# Designing a nanobody against a fungal glutathione S-transferase

The target is glutathione S-transferase from Phyllosticta: MGSVAPFGKLYSYNPSPRVSRILAVAKLNGLEIDIPADFKMGETNKTPEFLAKWPAGKVPSFEDADGNPIADSDAIAQYVAESGPKASQLLGETALERARVRQWICYSEGDIFVPFTPLIVWRFGIRPYDEKVENDGVATIAKGLAVLERHFKGGRQWVATDKLSLADISLASSLLWPFAHVVDEKQRSECPSVMSWFERVLAVPEVREAFGEPKYIDARKVPQ

The starting nanobody, numbered sequentially along its chain: QVQLQESGGGLVQAGESLRLSCAASGGTLSDYVNGWFRQAPGKEREFVASIGYGDITYYAMDFVKGRFTISRDNSKNTLYLQMNSLKPEDTAVYYCAARDPNSPDVFPFAMEYWGQGTQVTVSS

Predicted structure:
């Protein structure tokens, strides 16, 4: 077996659901991505050299084998999806399918992951607990799950098309931490079609390898 | 700017315990989110544990939960990692780290200040 030159370098701290979605897509397309071990958040991403390539200084940031920089995990995941033999499956075969894949990717970021982040910060000790923030966030994620439950209840196997797409990978990665930290057993029992779909996505070998074993919190943490 | 220095690493046998220390200077540890990371040879640096506002702790993956305890002593401006029931798989360089809680990245894994590391080797 010959070695395969890396498709590019991905700069980020670990772990990160944003990294996990990129790696899953890379594995599905047979693309190898190098994650440099010498990257130091707070140092490397503030250098003039880094900022010349990625002006926002944020991670994940990507540089392909030709030196072309791309930022934003959704944009990186799209580039990786488009760069291998499963591009049409992952991104959509028709204009309508491509629109539906994009629709659910936007939903994943805007309606699931972004509204979730205030719930995690006190759990990690970044910011203090705030009861209104907690209650509002829990209600928001419950609404997001209810939308998904209605969408899947008719027997859909995949979120956007008839096959696994980037929309499934992006949405499932955005749910990894909500299920691990906030969405407890009671709440999960209220969205069984979403849970069936989530387990289906994680049953795909390349996805499982990139995401690892899913964690499911039993009961939502309460402040001391 | 806070500066961090680890100590307490060394060679131990499987099943033994070890406590790592991280002394801080140029800043007060309790003003930051503090954490421990480790890096085995040829592997990516991985998160172990963090302690932040209100002494809230978070531990990576269940495989370290229950064996490792992060704590800090604010009177000594020192962060600790108590490691019990050590396994050969725990062999790594262990790093102390800190981040400003007002940094725009909301995840504890985005540490901004790093120590030099201390080697822990667990023989079978």
């Amino acid at each position: 077996m010959g070695s395969v030159a890396p498709f590019g370098k991905l700069y980020s701290y670990n772990p990160s659901p944003r990294v996990s979605r990129i790696l899953a897509v890379a594995k599905l397309n047979g693309l190898e991505i190098d994650i440099p071990a010498d990257f130091k958040m707070g140092e490397t991403n503030k250098t003039p050299e880094f900022l010349a390539k990625w002006p926002a200084g944020k991670v994940p940031s990507f540089e392909d084998a030709d030196g072309n920089p791309i930022a934003d995990s959704d944009a990186i995941a799209q580039y990786v999806a488009e760069s291998g033999p499963k591009a049409s499956q992952l991104l959509g075969e028709t204009a309508l399918e491509r629109a539906r894949v994009r629709q659910w990717i936007c939903y994943s970021e805007g309606d699931i992951f972004v509204p979730f982040t205030p719930l995690i910060v006190w759990r990690f000790g970044i910011r203090p607990y705030d009861e209104k923030v907690e209650n509002d966030g829990v209600a928001t994620i419950a609404k997001g799950l209810a939308v998904l439950e209605r969408h899947f209840k008719g027997g859909r196997q995949w979120v956007a098309t008839d096959k696994l797409s980037l929309a499934d990978i992006s949405l499932a990665s955005s749910l990894l931490w909500p299920f691990a930290h906030v969405v407890d057993e009671k709440q999960r029992s209220e969205c069984p079609s979403v849970m069936s779909w989530f387990e289906r996505v994680l049953a795909v070998p390349e996805v499982r390898e990139a995401f690892g074993e899913p964690k499911y919190i039993d009961a939502r943490k309460v402040p001391q | 700017q806070v500066q961090l220095q680890e100590s307490g690493g060394g060679l131990v046998q499987a099943g033994e315990s070890l406590r790592l220390s991280c002394a801080a200077s140029g800043g007060t540890l309790s003003d930051y989110v503090n954490g421990w990371f480790r890096q085995a040879p040829g592997k990516e640096r991985e998160f172990v544990a963090s302690i932040g506002y209100g002494d809230i702790t978070y531990y990576a993956m269940d495989f370290v939960k229950g064996r490792f305890t992060i704590s800090r002593d604010n009177s000594k401006n020192t962060l600790y990692l108590q490691m019990n029931s050590l396994k050969p798989e725990d062999t790594a360089v262990y790093y102390c780290a800190a981040r400003d809680p007002n940094s725009p990245d909301v995840f504890p894994f985005a540490m901004e200040y790093w120590g030099q590391g201390t080697q822990v080797t667990v023989s079978s």

All structures here are computed, and each effect comes from a prediction of how well the two proteins fit together, not from a measurement.

## The CDR3 loop

What happens when Glu112Tyr replaces an acid in the binder's CDR3 with an aromatic ring? Predicted binding is essentially unchanged. Glutamate only grazes the target's Met41 and Gly42, whereas tyrosine rests against both and reaches Lys46. The extra contact brings no clear benefit, and the starting design remains the current lead.

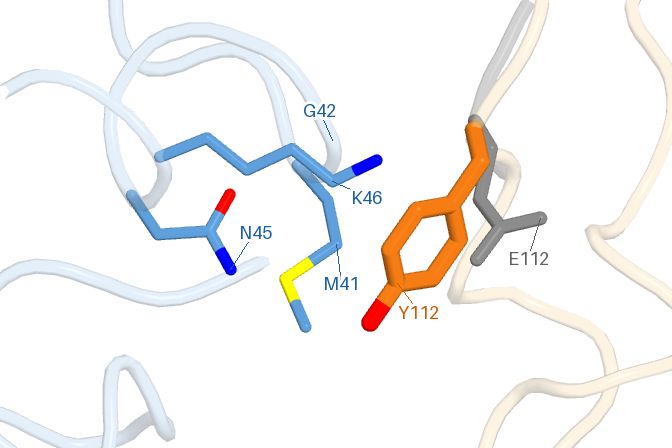
Glu112Tyr near the target's Met41, Gly42, Asn45 and Lys46, with the old side chain in gray, the new one in orange and target residues in blue. Here and below, any dashes link polar atoms that lie close in one sampled model; a bond that most other predictions lack is treated as absent in the text.

How does Asp105Glu/Phe109Trp, which enlarges two CDR3 side chains, compare? It is predicted to bind more tightly and becomes the current lead. Trp109 keeps phenylalanine's contacts with the target's Tyr13, Asn14, Pro15 and Trp177, adds Phe124, and hydrogen-bonds to the Pro15 backbone, which phenylalanine's side chain cannot do. Glu105 loses aspartate's hydrogen bond to Tyr13. Tryptophan looks the likelier source of the gain, but the mutations are not separated.

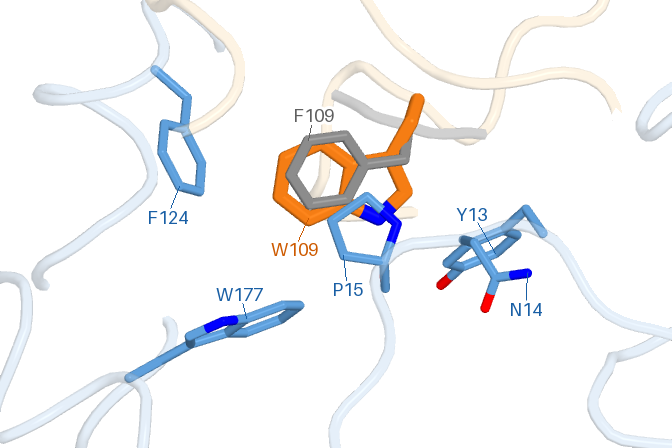
Phe109Trp among the target's Tyr13, Asn14, Pro15, Phe124 and Trp177.

What does Glu105Leu do by exchanging that acid for a hydrocarbon? It is expected to reduce affinity sharply. Glutamate lies lightly against the target's Tyr13, Met41 and Ile126, while leucine settles against Met41. These contacts hardly explain so large a drop, though the position may prefer a polar group able to hydrogen-bond to Tyr13, as aspartate does. Glu105 stays.

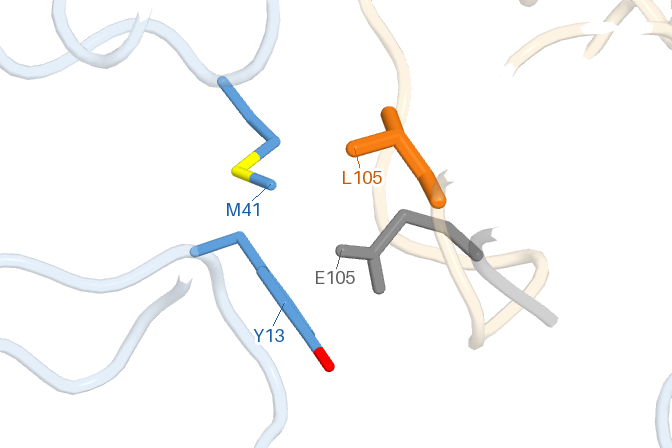
Glu105Leu beside the target's Tyr13 and Met41.

And next door, with Val106His? This variant scores below the current lead. Valine fits against Thr117 and Val121 on a target helix, but histidine only brushes them and Ile126. The pose shifts, bringing the binder's Phe47 and Tyr58 into new contacts while its Ile56 leaves the target's Gly125 and its Phe107 leaves Phe124. A polar ring seems a poor match for this largely nonpolar patch, and valine is retained.

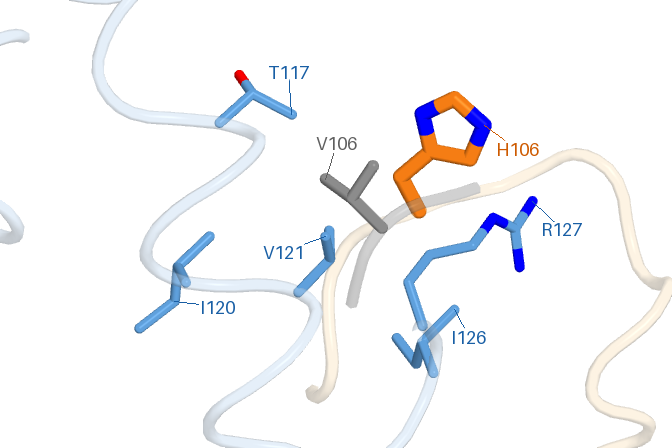
Val106His with the target's Thr117, Ile120, Val121, Ile126 and Arg127.

## CDR2 and the aromatic contacts of CDR3

What follows from Tyr53Phe/Trp109Thr, one mutation in CDR2 and one in CDR3? Predicted binding is reduced, so neither is kept. Phe53 preserves tyrosine's backbone-to-backbone hydrogen bond with the target's Gly125 and its contact with Pro128, though it fits less closely against Gly125. Thr109 keeps only its contact with Pro15, giving up the hydrogen bond along with Tyr13, Asn14, Phe124 and Trp177. Losing the large ring is the more plausible cause, although the pair cannot prove it.

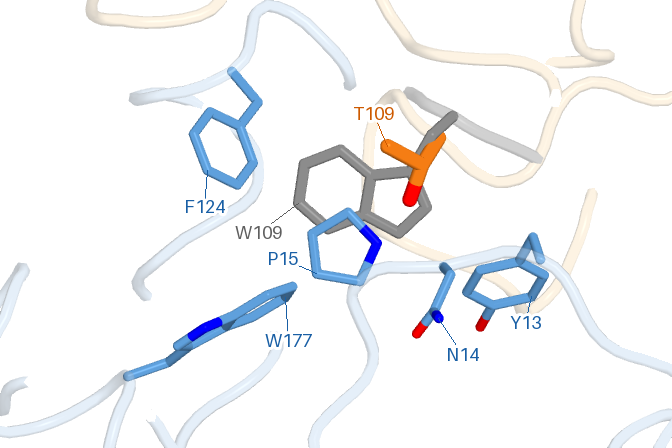
Trp109Thr amid the target's Tyr13, Asn14, Pro15, Phe124 and Trp177.

Does it matter when Ile56Leu moves a branch point in a CDR2 side chain? It does: the variant is expected to be a weaker binder. Isoleucine contacts the target's Gly125, and leucine adds Trp122 and Arg123, so the contacts do not account for the loss. Touching more residues need not mean fitting better, and the current lead keeps Ile56.

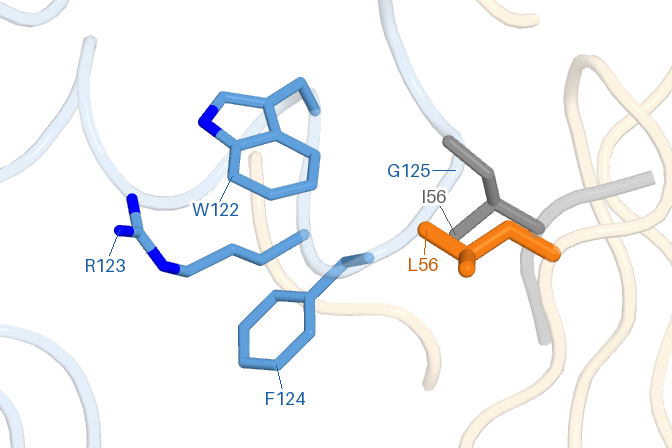
Ile56Leu alongside the target's Trp122, Arg123, Phe124 and Gly125.

How does CDR3 respond to Phe107Pro? The variant scores far below the current lead and is dropped. Phenylalanine nestles among the target's Phe113, Ile120, Phe124 and Trp177, whereas with proline no reliable binding arrangement emerges. Proline removes the aromatic ring and constrains the backbone, and either change could undo the fit to this hydrophobic cluster.

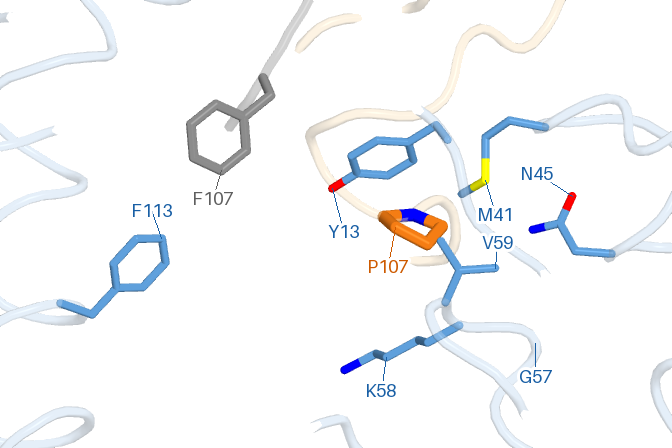
Phe107Pro, laid onto the earlier design's pose, with the target's Tyr13, Met41, Asn45, Gly57, Lys58, Val59 and Phe113.

What if Tyr58Leu/Ala110Tyr takes a ring out of CDR2 and puts one into CDR3? The pair is predicted to bind more weakly and is set aside. Tyr58 touches the target's Phe124 and His181, but leucine reaches only Phe124. At position 110, alanine contacts the target's Tyr13 and tyrosine extends to Met41 as well. The lost His181 contact or the added bulk could be responsible.

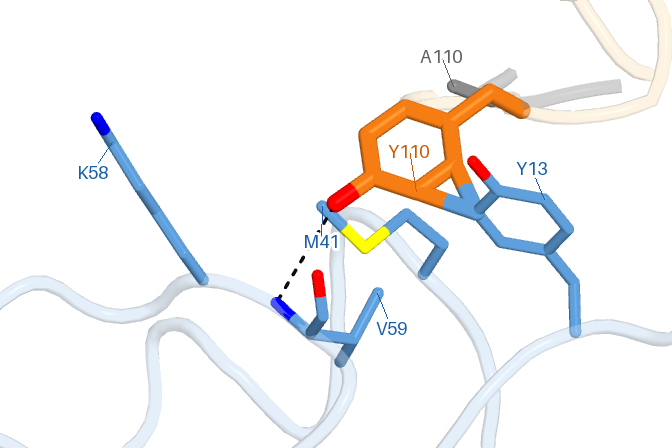
Ala110Tyr near the target's Tyr13, Met41, Lys58 and Val59.

## Where CDR3 meets the target's helix and adjoining loop

What comes of Val106Ile/Pro108Val, which places new branched side chains on either side of the binder's Phe107? Predicted binding is improved, and this becomes the current lead. Ile106 keeps valine's contacts with the target's Thr117 and Val121 and extends to Phe113 and Ile120. Val108 touches Phe124, as proline does, and adds Ile126. Elsewhere, the binder's Phe107 gains Tyr13 while its Arg99 slips away from Ile126. Both mutations plausibly cover the nonpolar surface more fully, so neither takes sole credit.

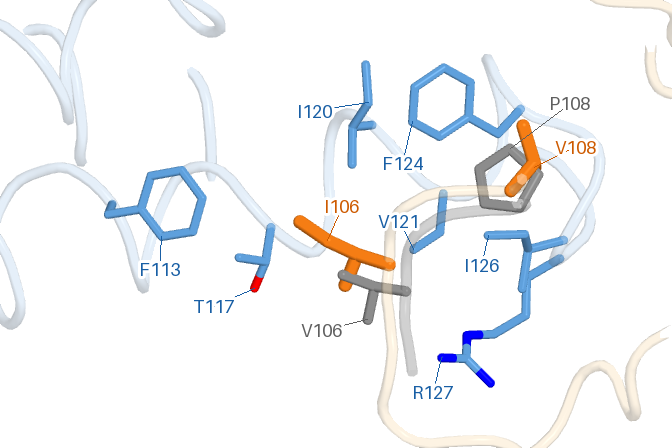
Val106Ile/Pro108Val with the target's Phe113, Thr117, Ile120, Val121, Phe124, Ile126 and Arg127.

What about Arg99Met, which removes a positive charge near the start of CDR3? It is expected to enhance affinity and is carried forward as the current lead. Arginine only skims the target's Ile126, while methionine lies against it, and a flexible, uncharged chain probably suits that hydrocarbon neighbor better. The binder's Ser103 also gains a backbone hydrogen bond to the target's Arg127, although its Glu105 loses contact with Met41 and its Phe107 with Tyr13 and Phe113.

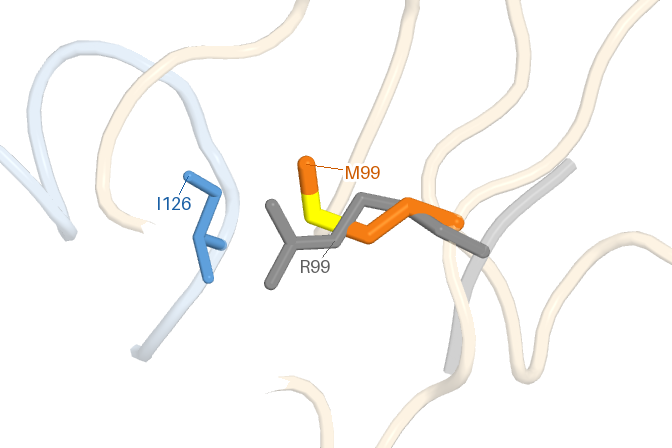
Arg99Met beside the target's Ile126.

## CDR2 and CDR3 around the target's Phe124 and Tyr13

How does Gly52Leu/Val108Met fare, with larger side chains in both loops? It is expected to be a much weaker binder and is not adopted. In the current lead, Gly52 lies just within reach of the target's Gly125, and Val108 sits against Phe124 and Ile126. The variant cannot be placed on the target with confidence. Crowding at either position is a possible reason.

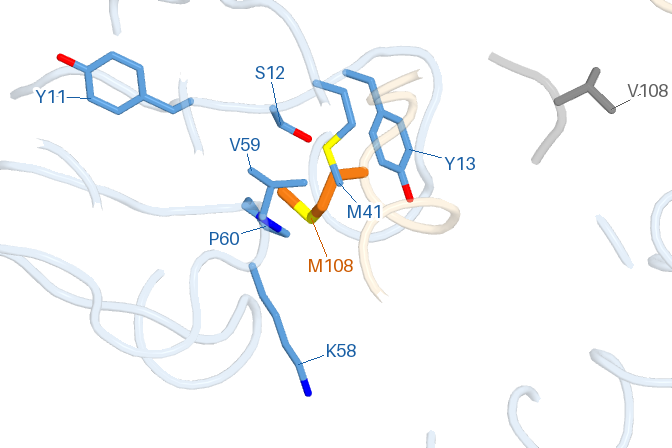
Val108Met, laid onto the earlier design's pose, with the target's Tyr11, Ser12, Tyr13, Met41, Lys58, Val59 and Pro60.

What changes when tyrosine at 110 has a different partner, in Tyr58Arg/Ala110Tyr? Predicted binding is greatly reduced, and the current lead stands. The contacts of Tyr58 with the target's Phe124 and of Ala110 with its Tyr13 give way to an uncertain pose. Arginine may sit poorly by that nonpolar ring. However, both variants carrying Tyr110 also lack Tyr58, so the blame cannot be assigned.

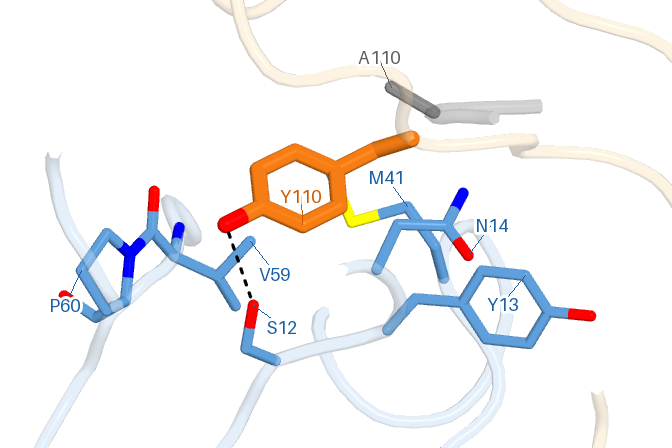
Ala110Tyr with the target's Ser12, Tyr13, Asn14, Met41, Val59 and Pro60.

Where does Trp109Phe/Glu112Asn, which restores the starting residue at 109, leave the design? It scores well below the current lead, a large loss, and is discarded. Phe109 still meets the target's Tyr13, Pro15 and Trp177, but lacks tryptophan's Phe124 contact and hydrogen bond to the Pro15 backbone. Glu112 rests on the target's Gly42, whereas asparagine only grazes it and Met41. The result fits a preference for tryptophan at 109, though Asn112 may contribute.

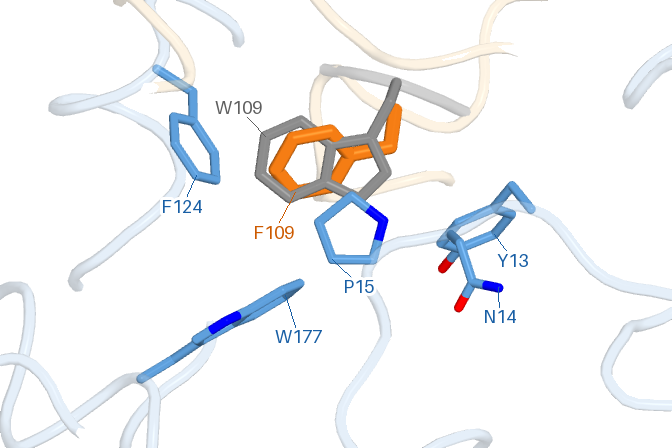
Trp109Phe among the target's Tyr13, Asn14, Pro15, Phe124 and Trp177.

What is the effect of Tyr53Phe/Val108Ser, which removes one hydroxyl group and introduces another? The variant is predicted to bind far more weakly and is left behind. Tyr53 lies along the target's Gly125 and Pro128, and Val108 against Phe124 and Ile126, but the new pair yields no dependable pose. Since Phe53 holds its backbone hydrogen bond in the earlier variant, suspicion leans toward the small, polar serine.

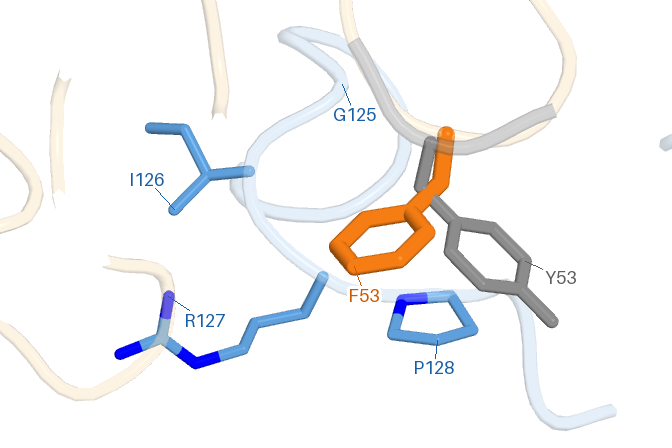
Tyr53Phe beside the target's Gly125, Ile126, Arg127 and Pro128.

What does position 108 show when changed alone, in Val108Glu? The mutation is expected to reduce affinity severely, so valine stays. Its contacts with the target's Phe124 and Ile126 have no counterpart, because the variant finds no convincing position. A carboxylate would be costly to bury against those side chains. Together with proline, methionine and serine at this site, the result suggests a need for something compact and nonpolar.

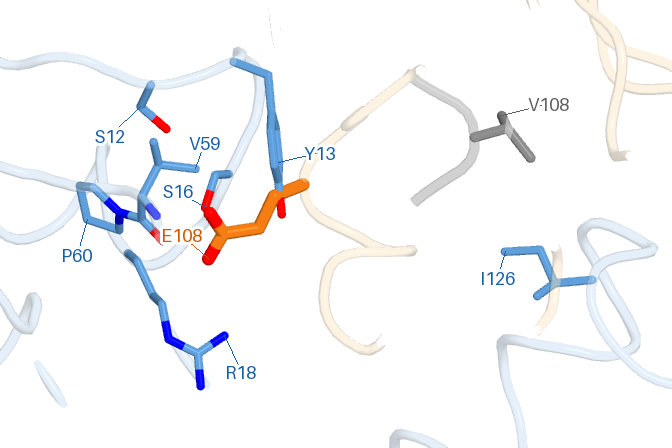
Val108Glu, laid onto the earlier design's pose, with the target's Ser12, Tyr13, Ser16, Arg18, Val59, Pro60 and Ile126.

How does Tyr53Asn/Glu112His compare, with a small amide in CDR2 and an imidazole in CDR3? It scores far below the current lead and is not kept. Tyr53 hydrogen-bonds through its backbone to the target's Gly125 and covers Pro128, and Glu112 touches Gly42, but the variant's placement is unresolved. Position 112 tolerates tyrosine, so the missing ring at 53 may matter more, though histidine is not cleared.

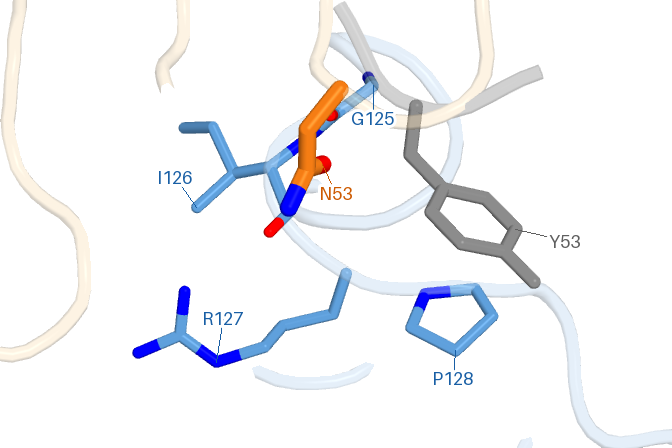
Tyr53Asn, laid onto the earlier design's pose, with the target's Gly125, Ile126, Arg127 and Pro128.

## The whole interface

The best design overall carries Arg99Met/Asp105Glu/Val106Ile/Pro108Val/Phe109Trp, all in CDR3. It is predicted to bind much more tightly than the starting nanobody, with moderate confidence in the modelled interface.

Its sequence is: QVQLQESGGGLVQAGESLRLSCAASGGTLSDYVNGWFRQAPGKEREFVASIGYGDITYYAMDFVKGRFTISRDNSKNTLYLQMNSLKPEDTAVYYCAAMDPNSPEIFVWAMEYWGQGTQVTVSS

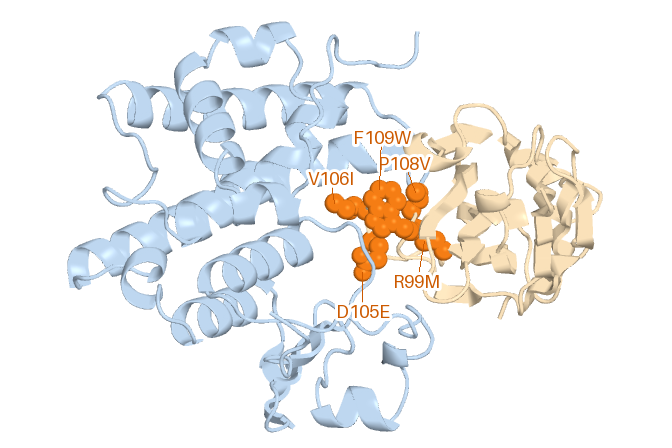
The final complex, with the target in pale blue, the binder in pale orange and the side chains that differ from the start as orange spheres.

The predictions favor a hydrophobic CDR3 shaped closely to the target. Ile106 covers the target's Phe113, Thr117, Ile120 and Val121, the aromatic Phe107 meets Pro17, Phe124 and Trp177, and the compact Val108 fits against Phe124 and Ile126. Met99 gives Ile126 another nonpolar neighbor. At 109, tryptophan offers both a broad ring and a hydrogen bond to the Pro15 backbone.

Around this core, the predictions favor an acid at 105, where glutamate hydrogen-bonds to the target's Tyr13 in the final model. In CDR2 they support keeping Ile56 beside the target's Gly125 and, less certainly, Tyr53 by Pro128 and Tyr58 by Phe124.

They argue against leucine at 56 or 105, histidine at 106, proline at 107 and glutamate at 108. Changes made only in pairs add tentative warnings against bulk at 52 or 110, a smaller side chain at 109, and serine or methionine at 108.